Client: The residue that stands out at this site is the histidine of the Arg-His-Gly motif, the signature of this enzyme family. It belongs to the phosphohistidine phosphatase SixA from Candidatus Altarchaeales, and I have a 77-residue helical minibinder to go with it.

The target sequence, possibly a single domain, is: MEIYIVRHGEALERDIDELRELSEKGKKQAKKAGEKLKNLNVTVDEIFSSTLTRAIQTAKIIAKELRFEKEIKITGLLNPLANPDEILNHLNYIDKDKILLVGHQPFLGNLLQGFGIFDIEIKKGNLCRIEIKDRKCEKLI

The starting binder is: QKKPLTKAEFDKAYAKLKAVAERMLKQVEAKEAKGEYSPEEAEIEKLSYKGLIKIFDKAYEQGNYEGIDYYYDALRN

This is the structural model for those sequences.
């Protein structure tokens, strides 16, 4: 199984945090992540996003770049304070080969730590590939 | 290095954390009432937000400034 992780793009400030939308820079960051995957000829079987608007928008922009035609799966299991083991257990159940996760720090860092991967900086819009079998992470952006 | 929260910042961060989790829980309940969730989906999502509320309340009650600061930063990332 290969897992691609993306940290949502830069978001605007507003009074209701879960509804913060991507800035124009954040939209460009999401598009760049999608273009990177497209240029690498990556196809994904599923796209999962947290429930926060900035992550959903990031996932939708990437899906458009990949011409991903299935429903994006929106789940609280990717929210900032979620336990990474819960989403990983779900992914093992569905038995898919290539999965994209759109989420947040520090959640994504905690996910990597579960594979023994430390000290990888994940900035907004950054994209990483995790090879589960090898416990290896490659930063693509 | 991040500065420790003041009391005022601690109270405000807790209030914002609590409000976000409560709004998300209400959204799940509204979707469930409309039939937009399966019973299993609704249960998982509600337990997640109820769990967060419990964690935030406990950290606040204990005066856990570092915990509240961590949760608030995580929420906003």
């Amino acid at each position: 199984m290969e897992i691609y992780i993306v940290r949502h793009g830069e978001a605007l400030e507003r009074d209701i945090d879960e509804l913060r939308e991507l800035s124009e820079k954040g939209k460009k960051q999401a598009k760049k992540a999608g273009e990177k995957l497209k240029n690498l000829n990556v196809t994904v079987d599923e796209i999962f996003s947290s429930t926060l608007t900035r992550a959903i928008q990031t996932a939708k922009i990437i899906a458009k770049e990949l011409r991903f035609e299935k429903e994006i799966k929106i789940t609280g299991l990717l929210n900032p304070l979620a336990n990474p083991d819960e989403i990983l257990n779900h992914l093992n159940y569905i038995d898919k080969d290539k999965i994209l996760l759109v989420g947040h720090q520090p959640f994504l860092g905690n996910l990597l730590q579960g594979f023994g991967i430390f000290d990888i900086e994940i900035k907004k819009g950054n994209l990483c590939r995790i090879e589960i079998k090898d416990r290896k992470c490659e930063k693509l952006i | 290095q991040k500065k420790p929260l003041t009391k005022a910042e601690f109270d405000k961060a807790y209030a914002k954390l609590k409000a976000v989790a409560e709004r998300m829980l209400k959204q799940v309940e509204a979707k469930e009432a409309k039939g937009e969730y399966s019973p299993e989906e609704a249960e998982i999502e509600k337990l997640s937000y109820k769990g967060l509320i419990k964690i935030f309340d406990k950290a606040y009650e204990q005066g856990n400034y570092e915990g509240i600061d961590y949760y608030y930063d995580a929420l906003r990332n």

Consultant: That histidine is the target's His8. Every structure and binding effect here is a model's prediction, plausible but unmeasured. Each trial mutates the binder and is compared with the baseline, the best design so far.

Client: The first trial puts histidine in place of Leu75, in helix 3, whose backbone hydrogen-bonds to the target's Arg54.

Consultant: That is predicted to bind worse, and the model cannot place the binder reliably. Histidine has the same backbone, so the trouble presumably lies in exchanging a hydrophobic side chain for a polar ring.

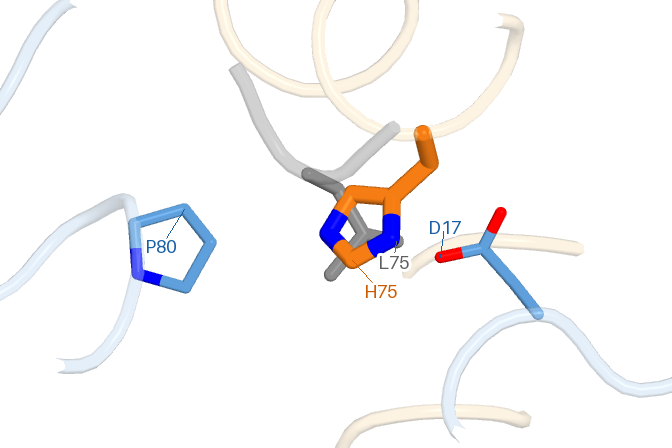
Histidine in place of Leu75, overlaid on the baseline pose near the target's Asp17 and Pro80, with the old side chain gray, the new one orange and target residues blue. In every panel, a dashed line is a polar contact in that particular model; only those that persist from model to model count as bonds in the text.

Client: What about glutamine in place of Glu41, a helix 2 residue with no lasting target contact?

Consultant: It is a better predicted binder and becomes the baseline. Gln41 only grazes the target's Thr75, but elsewhere the binder's Lys16 gains a salt bridge to the target's Asp15 and touches its Ile16. The binder's Arg76 loses a salt bridge to the target's Glu13, along with an unfavorable approach to its Arg20. The benefit may come from this wider adjustment.

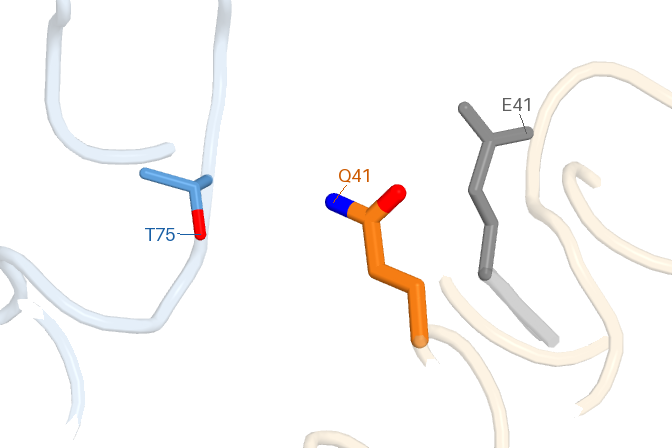
Glutamine in place of Glu41, with the target's Thr75.

Client: Next is glutamate in place of Asn77, the binder's last residue. It hydrogen-bonds to the target's Arg7, touches Gln105, and bonds through its backbone to His8, Arg54 and His104.

Consultant: This is predicted to boost binding, so it is carried forward. Glu77 forms a salt bridge with Arg7 and keeps the backbone bonds to His8 and Arg54. A pocket lined with arginine and histidine suits a negative group, which probably explains the gain.

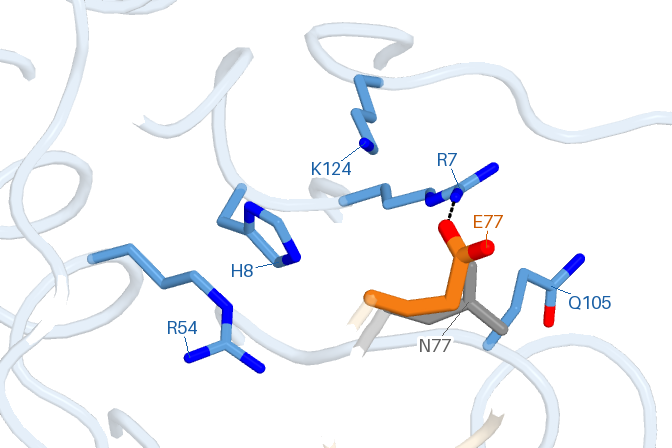
Glutamate in place of Asn77, with the target's Arg7, His8, Arg54, Gln105 and Lys124.

Client: In helix 1, Arg23 forms a salt bridge with the target's Glu18. How does leucine in place of Arg23 fare?

Consultant: It is predicted to bind far worse, with no dependable arrangement of the complex. Leucine cannot pair with a carboxylate, so the lost salt bridge is the likely cause.

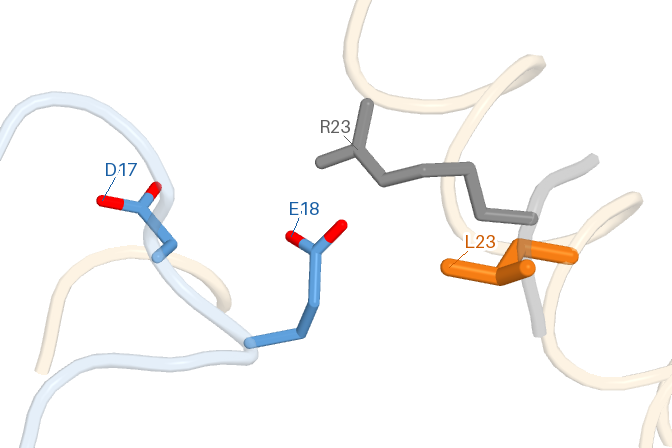
Leucine in place of Arg23, with the target's Asp17 and Glu18.

Client: And arginine in place of Tyr37, a loop residue that makes no consistent contact with the target?

Consultant: Expect it to hurt. Arg37 just brushes the target's Ile74, and a hydrogen bond to the target's Thr75 passes from the binder's Glu45 to its Gln41. That may be a poor trade, though the contacts do not settle it.

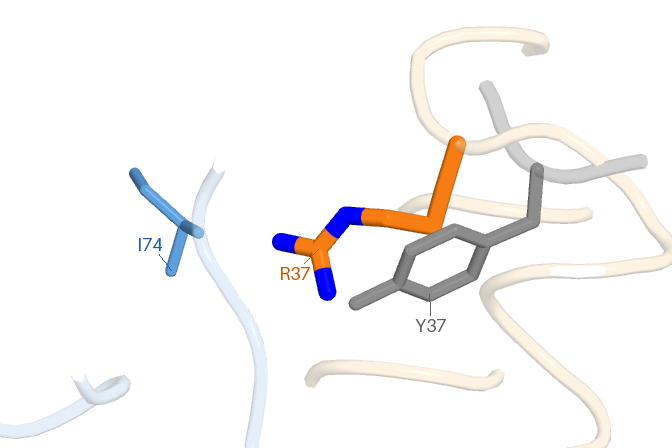
Arginine in place of Tyr37, with the target's Ile74.

Client: Take aspartate in place of Arg76, at the end of helix 3. The arginine rests against the target's Ile16, and its backbone bonds to the target's Arg20.

Consultant: The variant is a much poorer predicted binder, and its position on the target is uncertain. Aspartate is probably too short to cover Ile16, and it brings negative charge toward a loop already rich in acids.

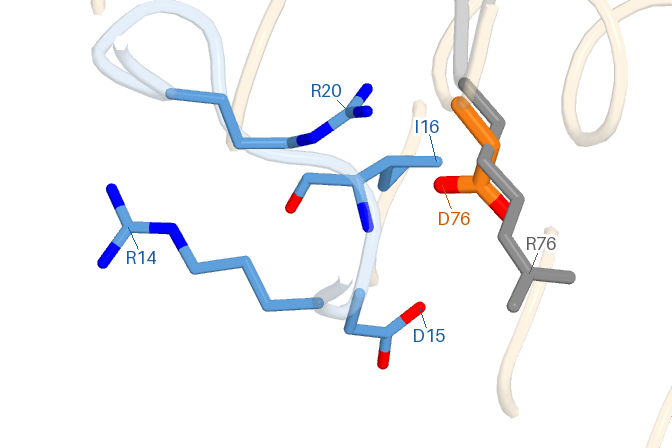
Aspartate in place of Arg76, overlaid on the baseline pose with the target's Arg14, Asp15, Ile16 and Arg20.

Client: Back at the salt bridge to the target's Glu18, what does proline in place of Arg23 do?

Consultant: It is predicted to diminish binding sharply, and no convincing complex emerges. Like leucine, proline removes the charge pair, and it may also distort helix 1.

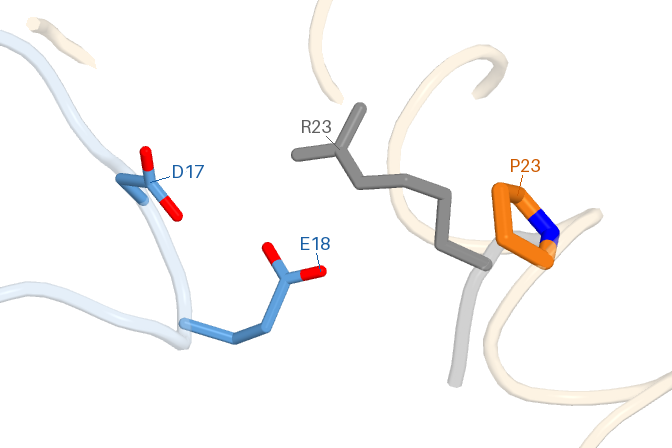
Proline in place of Arg23, overlaid on the baseline pose with the target's Asp17 and Glu18.

Client: One helical turn earlier, Val20 now sits against the target's Ile16. Suppose we have arginine in place of Val20.

Consultant: That is expected to hurt badly, and the model finds no placement it trusts. Valine makes a compact hydrophobic contact, where a long, charged side chain may not fit.

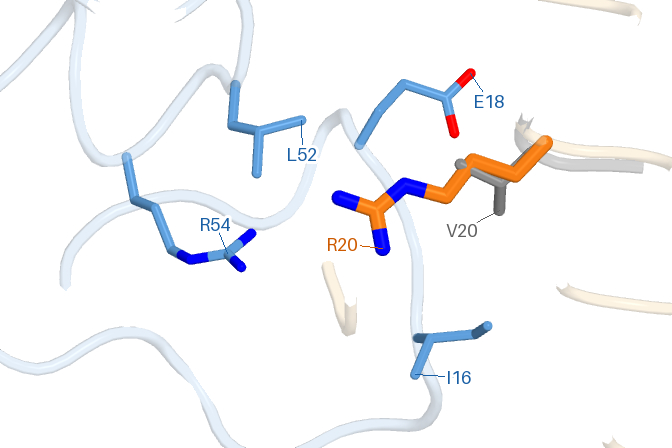
Arginine in place of Val20, overlaid on the baseline pose with the target's Ile16, Glu18, Leu52 and Arg54.

Client: Ala74, in helix 3, lies against the target's Leu81. What happens with tyrosine in place of Ala74?

Consultant: Predicted binding is far worse, and the docking becomes unreliable. The helix seems to pass so close to the target here that a methyl group fits but an aromatic ring does not.

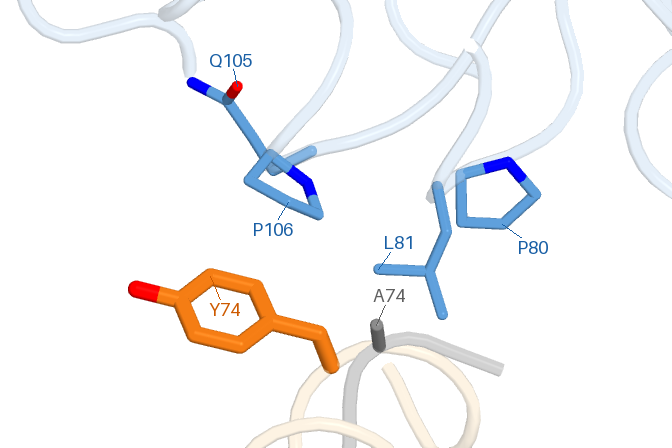
Tyrosine in place of Ala74, with the target's Pro80, Leu81, Gln105 and Pro106.

Client: Now glutamine in place of Glu45, in helix 2. The glutamate lies against the target's Thr75 and hydrogen-bonds both to it and to the backbone of Gly76.

Consultant: This makes a far poorer predicted binder, with no well-defined pose. The two side chains are nearly the same size, which points to the carboxylate, a stronger hydrogen-bond acceptor than an amide, as the important feature.

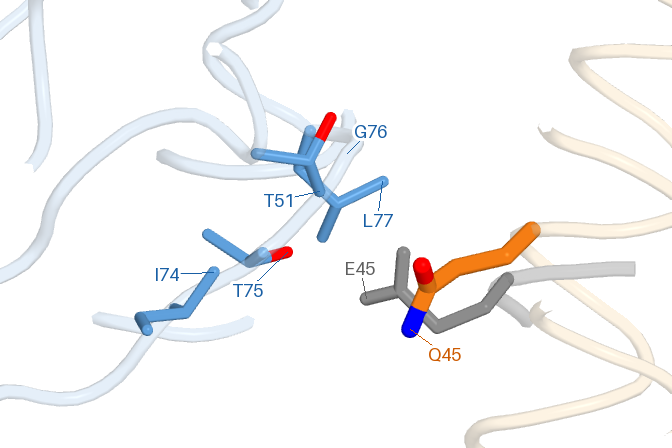
Glutamine in place of Glu45, with the target's Thr51, Ile74, Thr75, Gly76 and Leu77.

Client: Its neighbor Ile44 touches the target's Leu77. How about serine in place of Ile44?

Consultant: Predicted binding is about the same, so the baseline stands. Ser44 has no regular partner on the target, suggesting that the hydrophobic contact with Leu77 contributes little.

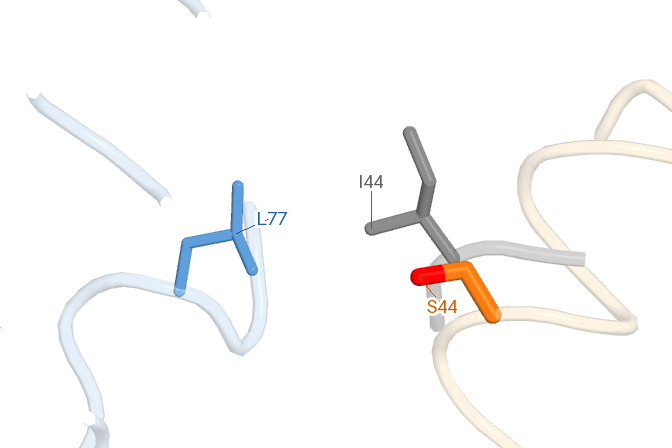
Serine in place of Ile44, with the target's Leu77.

Client: Lys16, in helix 1, touches the target's Asp15 and Ile16 and forms a salt bridge with the aspartate. What of arginine in place of Lys16?

Consultant: It is expected neither to help nor to hurt appreciably. Arg16 keeps those contacts and adds a hydrogen bond to the backbone of Ile16, which the binder's Leu75 now touches too. The additions apparently count for little.

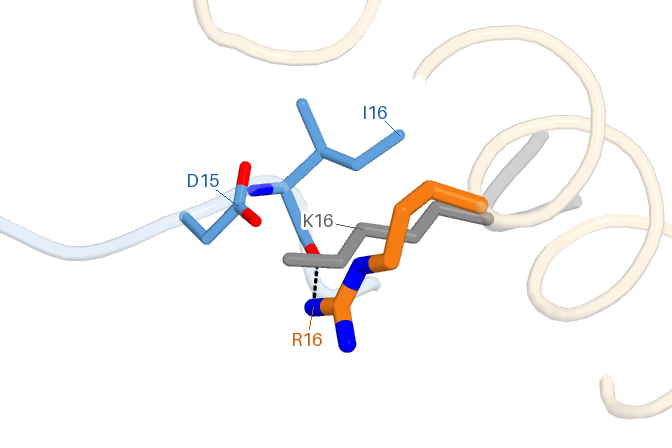
Arginine in place of Lys16, with the target's Asp15 and Ile16.

Client: Then there is lysine in place of Val20, the valine that meets the target's Ile16.

Consultant: It is predicted to bind much worse, again without a trustworthy pose. Lysine and arginine both fare badly here despite the acidic target residues nearby, so the position probably needs something small and nonpolar.

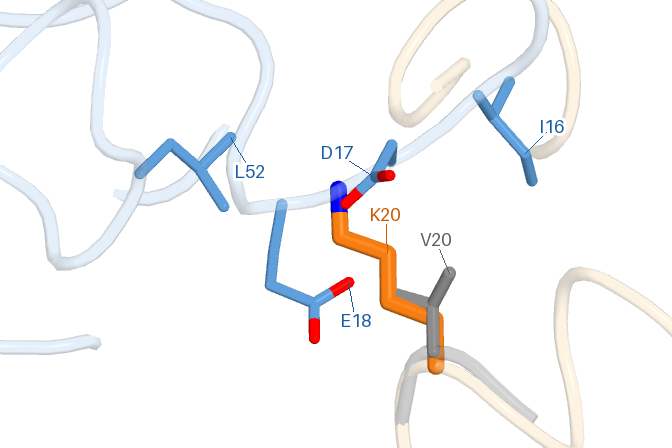
Lysine in place of Val20, overlaid on the baseline pose with the target's Ile16, Asp17, Glu18 and Leu52.

Client: What about glutamate in place of Lys16, reversing the charge that pairs with the target's Asp15?

Consultant: Predicted binding hardly changes. Glu16 loses the salt bridge but still touches the target's Ile16. Other contacts shuffle: the binder's Tyr72 loses a hydrogen bond to Asp15, for example, while its Tyr70 meets the target's Pro106. Since either charge is tolerated, this salt bridge looks dispensable.

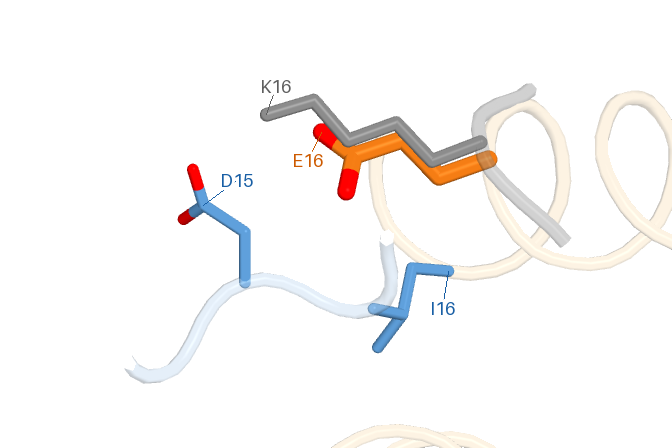
Glutamate in place of Lys16, with the target's Asp15 and Ile16.

Client: Ile55, in helix 2, has no persistent contact with the target. What does lysine in place of Ile55 give?

Consultant: A better predicted binder, which becomes the baseline. Lys55 only skims the target's Leu81, and the binder's Glu77 loses its backbone bond to the target's His8, so the contacts do not explain the gain.

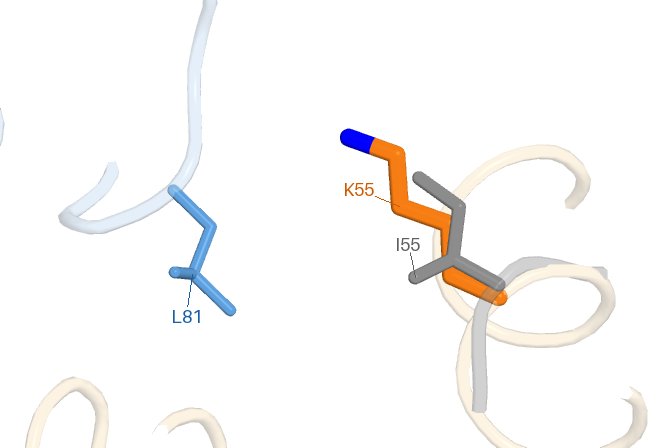
Lysine in place of Ile55, with the target's Leu81.

Client: In the same helix, Tyr49 hydrogen-bonds to the target's Thr51 and Asn79. How does alanine in place of Tyr49 do?

Consultant: It is predicted to bind far better and is carried forward. Ala49 makes no steady contact itself, and the binder's Met24 leaves the target's Leu52. However, the binder's Ser48 gains a hydrogen bond to the backbone of the target's Gly76, and Glu77 regains its backbone bond to His8. Removing the ring may let helix 2 seat more comfortably, outweighing the tyrosine's bonds.

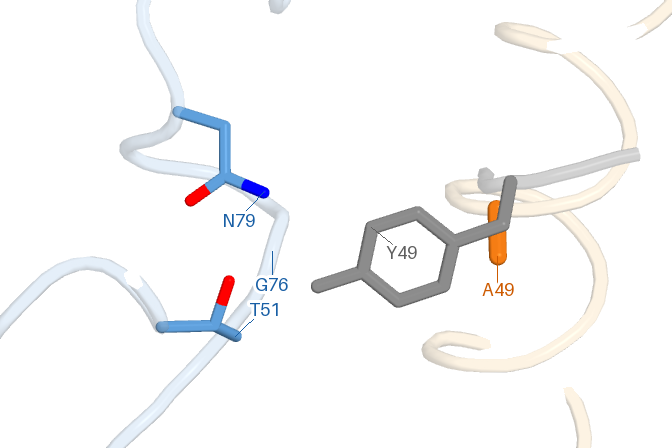
Alanine in place of Tyr49, with the target's Thr51, Gly76 and Asn79.

Client: Consider aspartate in place of Glu45, whose carboxylate bonds to the target's Thr75 and the Gly76 backbone.

Consultant: That is predicted to diminish binding. Asp45 keeps the bond to Gly76 but loses Thr75, which bonds to the binder's Gln41 instead. The binder's Glu77 also loses a bond to the backbone of the target's Gln105. Alongside the larger loss with glutamine, this suggests that both charge and reach matter at position 45.

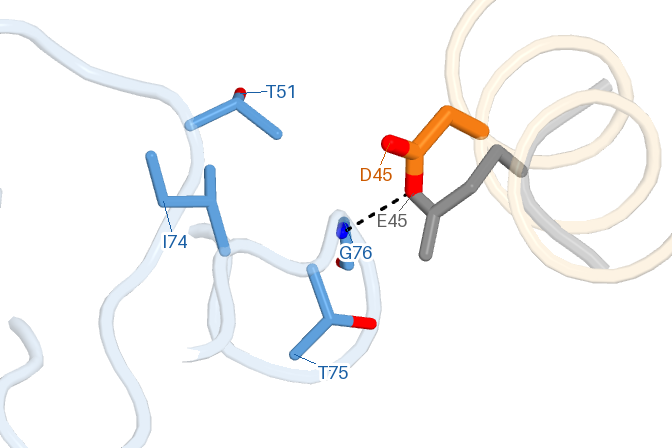
Aspartate in place of Glu45, with the target's Thr51, Ile74, Thr75 and Gly76.

Client: And phenylalanine in place of Met24, which lies in helix 1 against the target's Glu18?

Consultant: It is predicted to bind worse. Phe24 touches the target's Thr51 and Leu52 as well as Glu18, but the binder's Ser48 loses its bond to the target's Gly76. The rigid ring may gain its contacts by nudging helix 2 out of position.

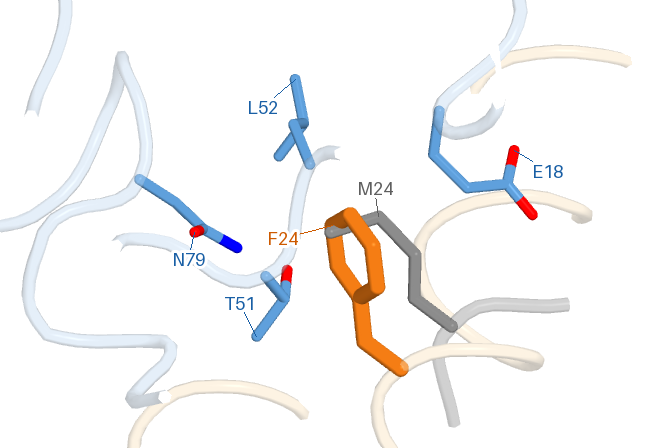
Phenylalanine in place of Met24, with the target's Glu18, Thr51, Leu52 and Asn79.

Client: Which design comes out best overall?

Consultant: The one with glutamine in place of Glu41, alanine in place of Tyr49, lysine in place of Ile55 and glutamate in place of Asn77. It is predicted to bind far better than the start, and its interface is modelled with confidence.

Its sequence is: QKKPLTKAEFDKAYAKLKAVAERMLKQVEAKEAKGEYSPEQAEIEKLSAKGLIKKFDKAYEQGNYEGIDYYYDALRE

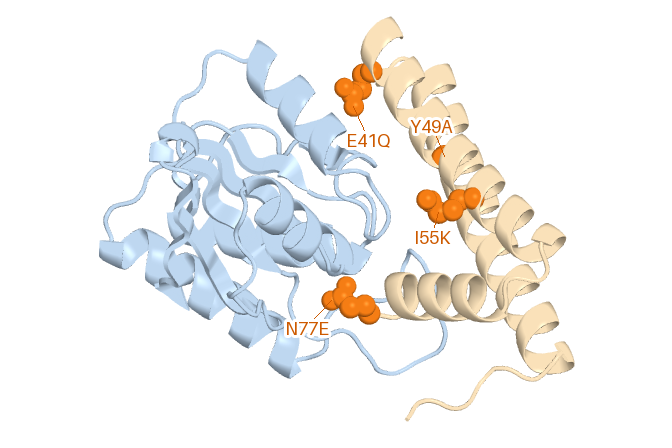
The final complex, with the target pale blue, the binder pale orange and the side chains that differ from the start as orange spheres.

Client: So what does this target want from a binder?

Consultant: The predictions favor a few well-placed charges: glutamate at binder position 77 for the target's Arg7 and His8 pocket, glutamate at 45 for its Thr75 and Gly76, and arginine at 23 for its Glu18.

Around these, they favor close nonpolar contact. The binder's Val20, Leu75 and Arg76 gather on the target's Ile16, and the backbones of the last two bond to its Arg54 and Arg20. The target's Leu81 is covered by the binder's Ala74, together with Leu52, Phe56 and Tyr71, which no trial varies. Alanine is preferred to tyrosine at binder position 49, as are glutamine at 41 and lysine at 55 to the originals, for less clear reasons. Positions 16 and 44 tolerate the changes tried.

In the binder, the predictions argue against aromatic bulk at 24, 49 and 74, long charged side chains at 20, histidine at 75, aspartate at 76 and arginine at 37. They also discourage removing the charge at 23 or 45, or shortening Glu45.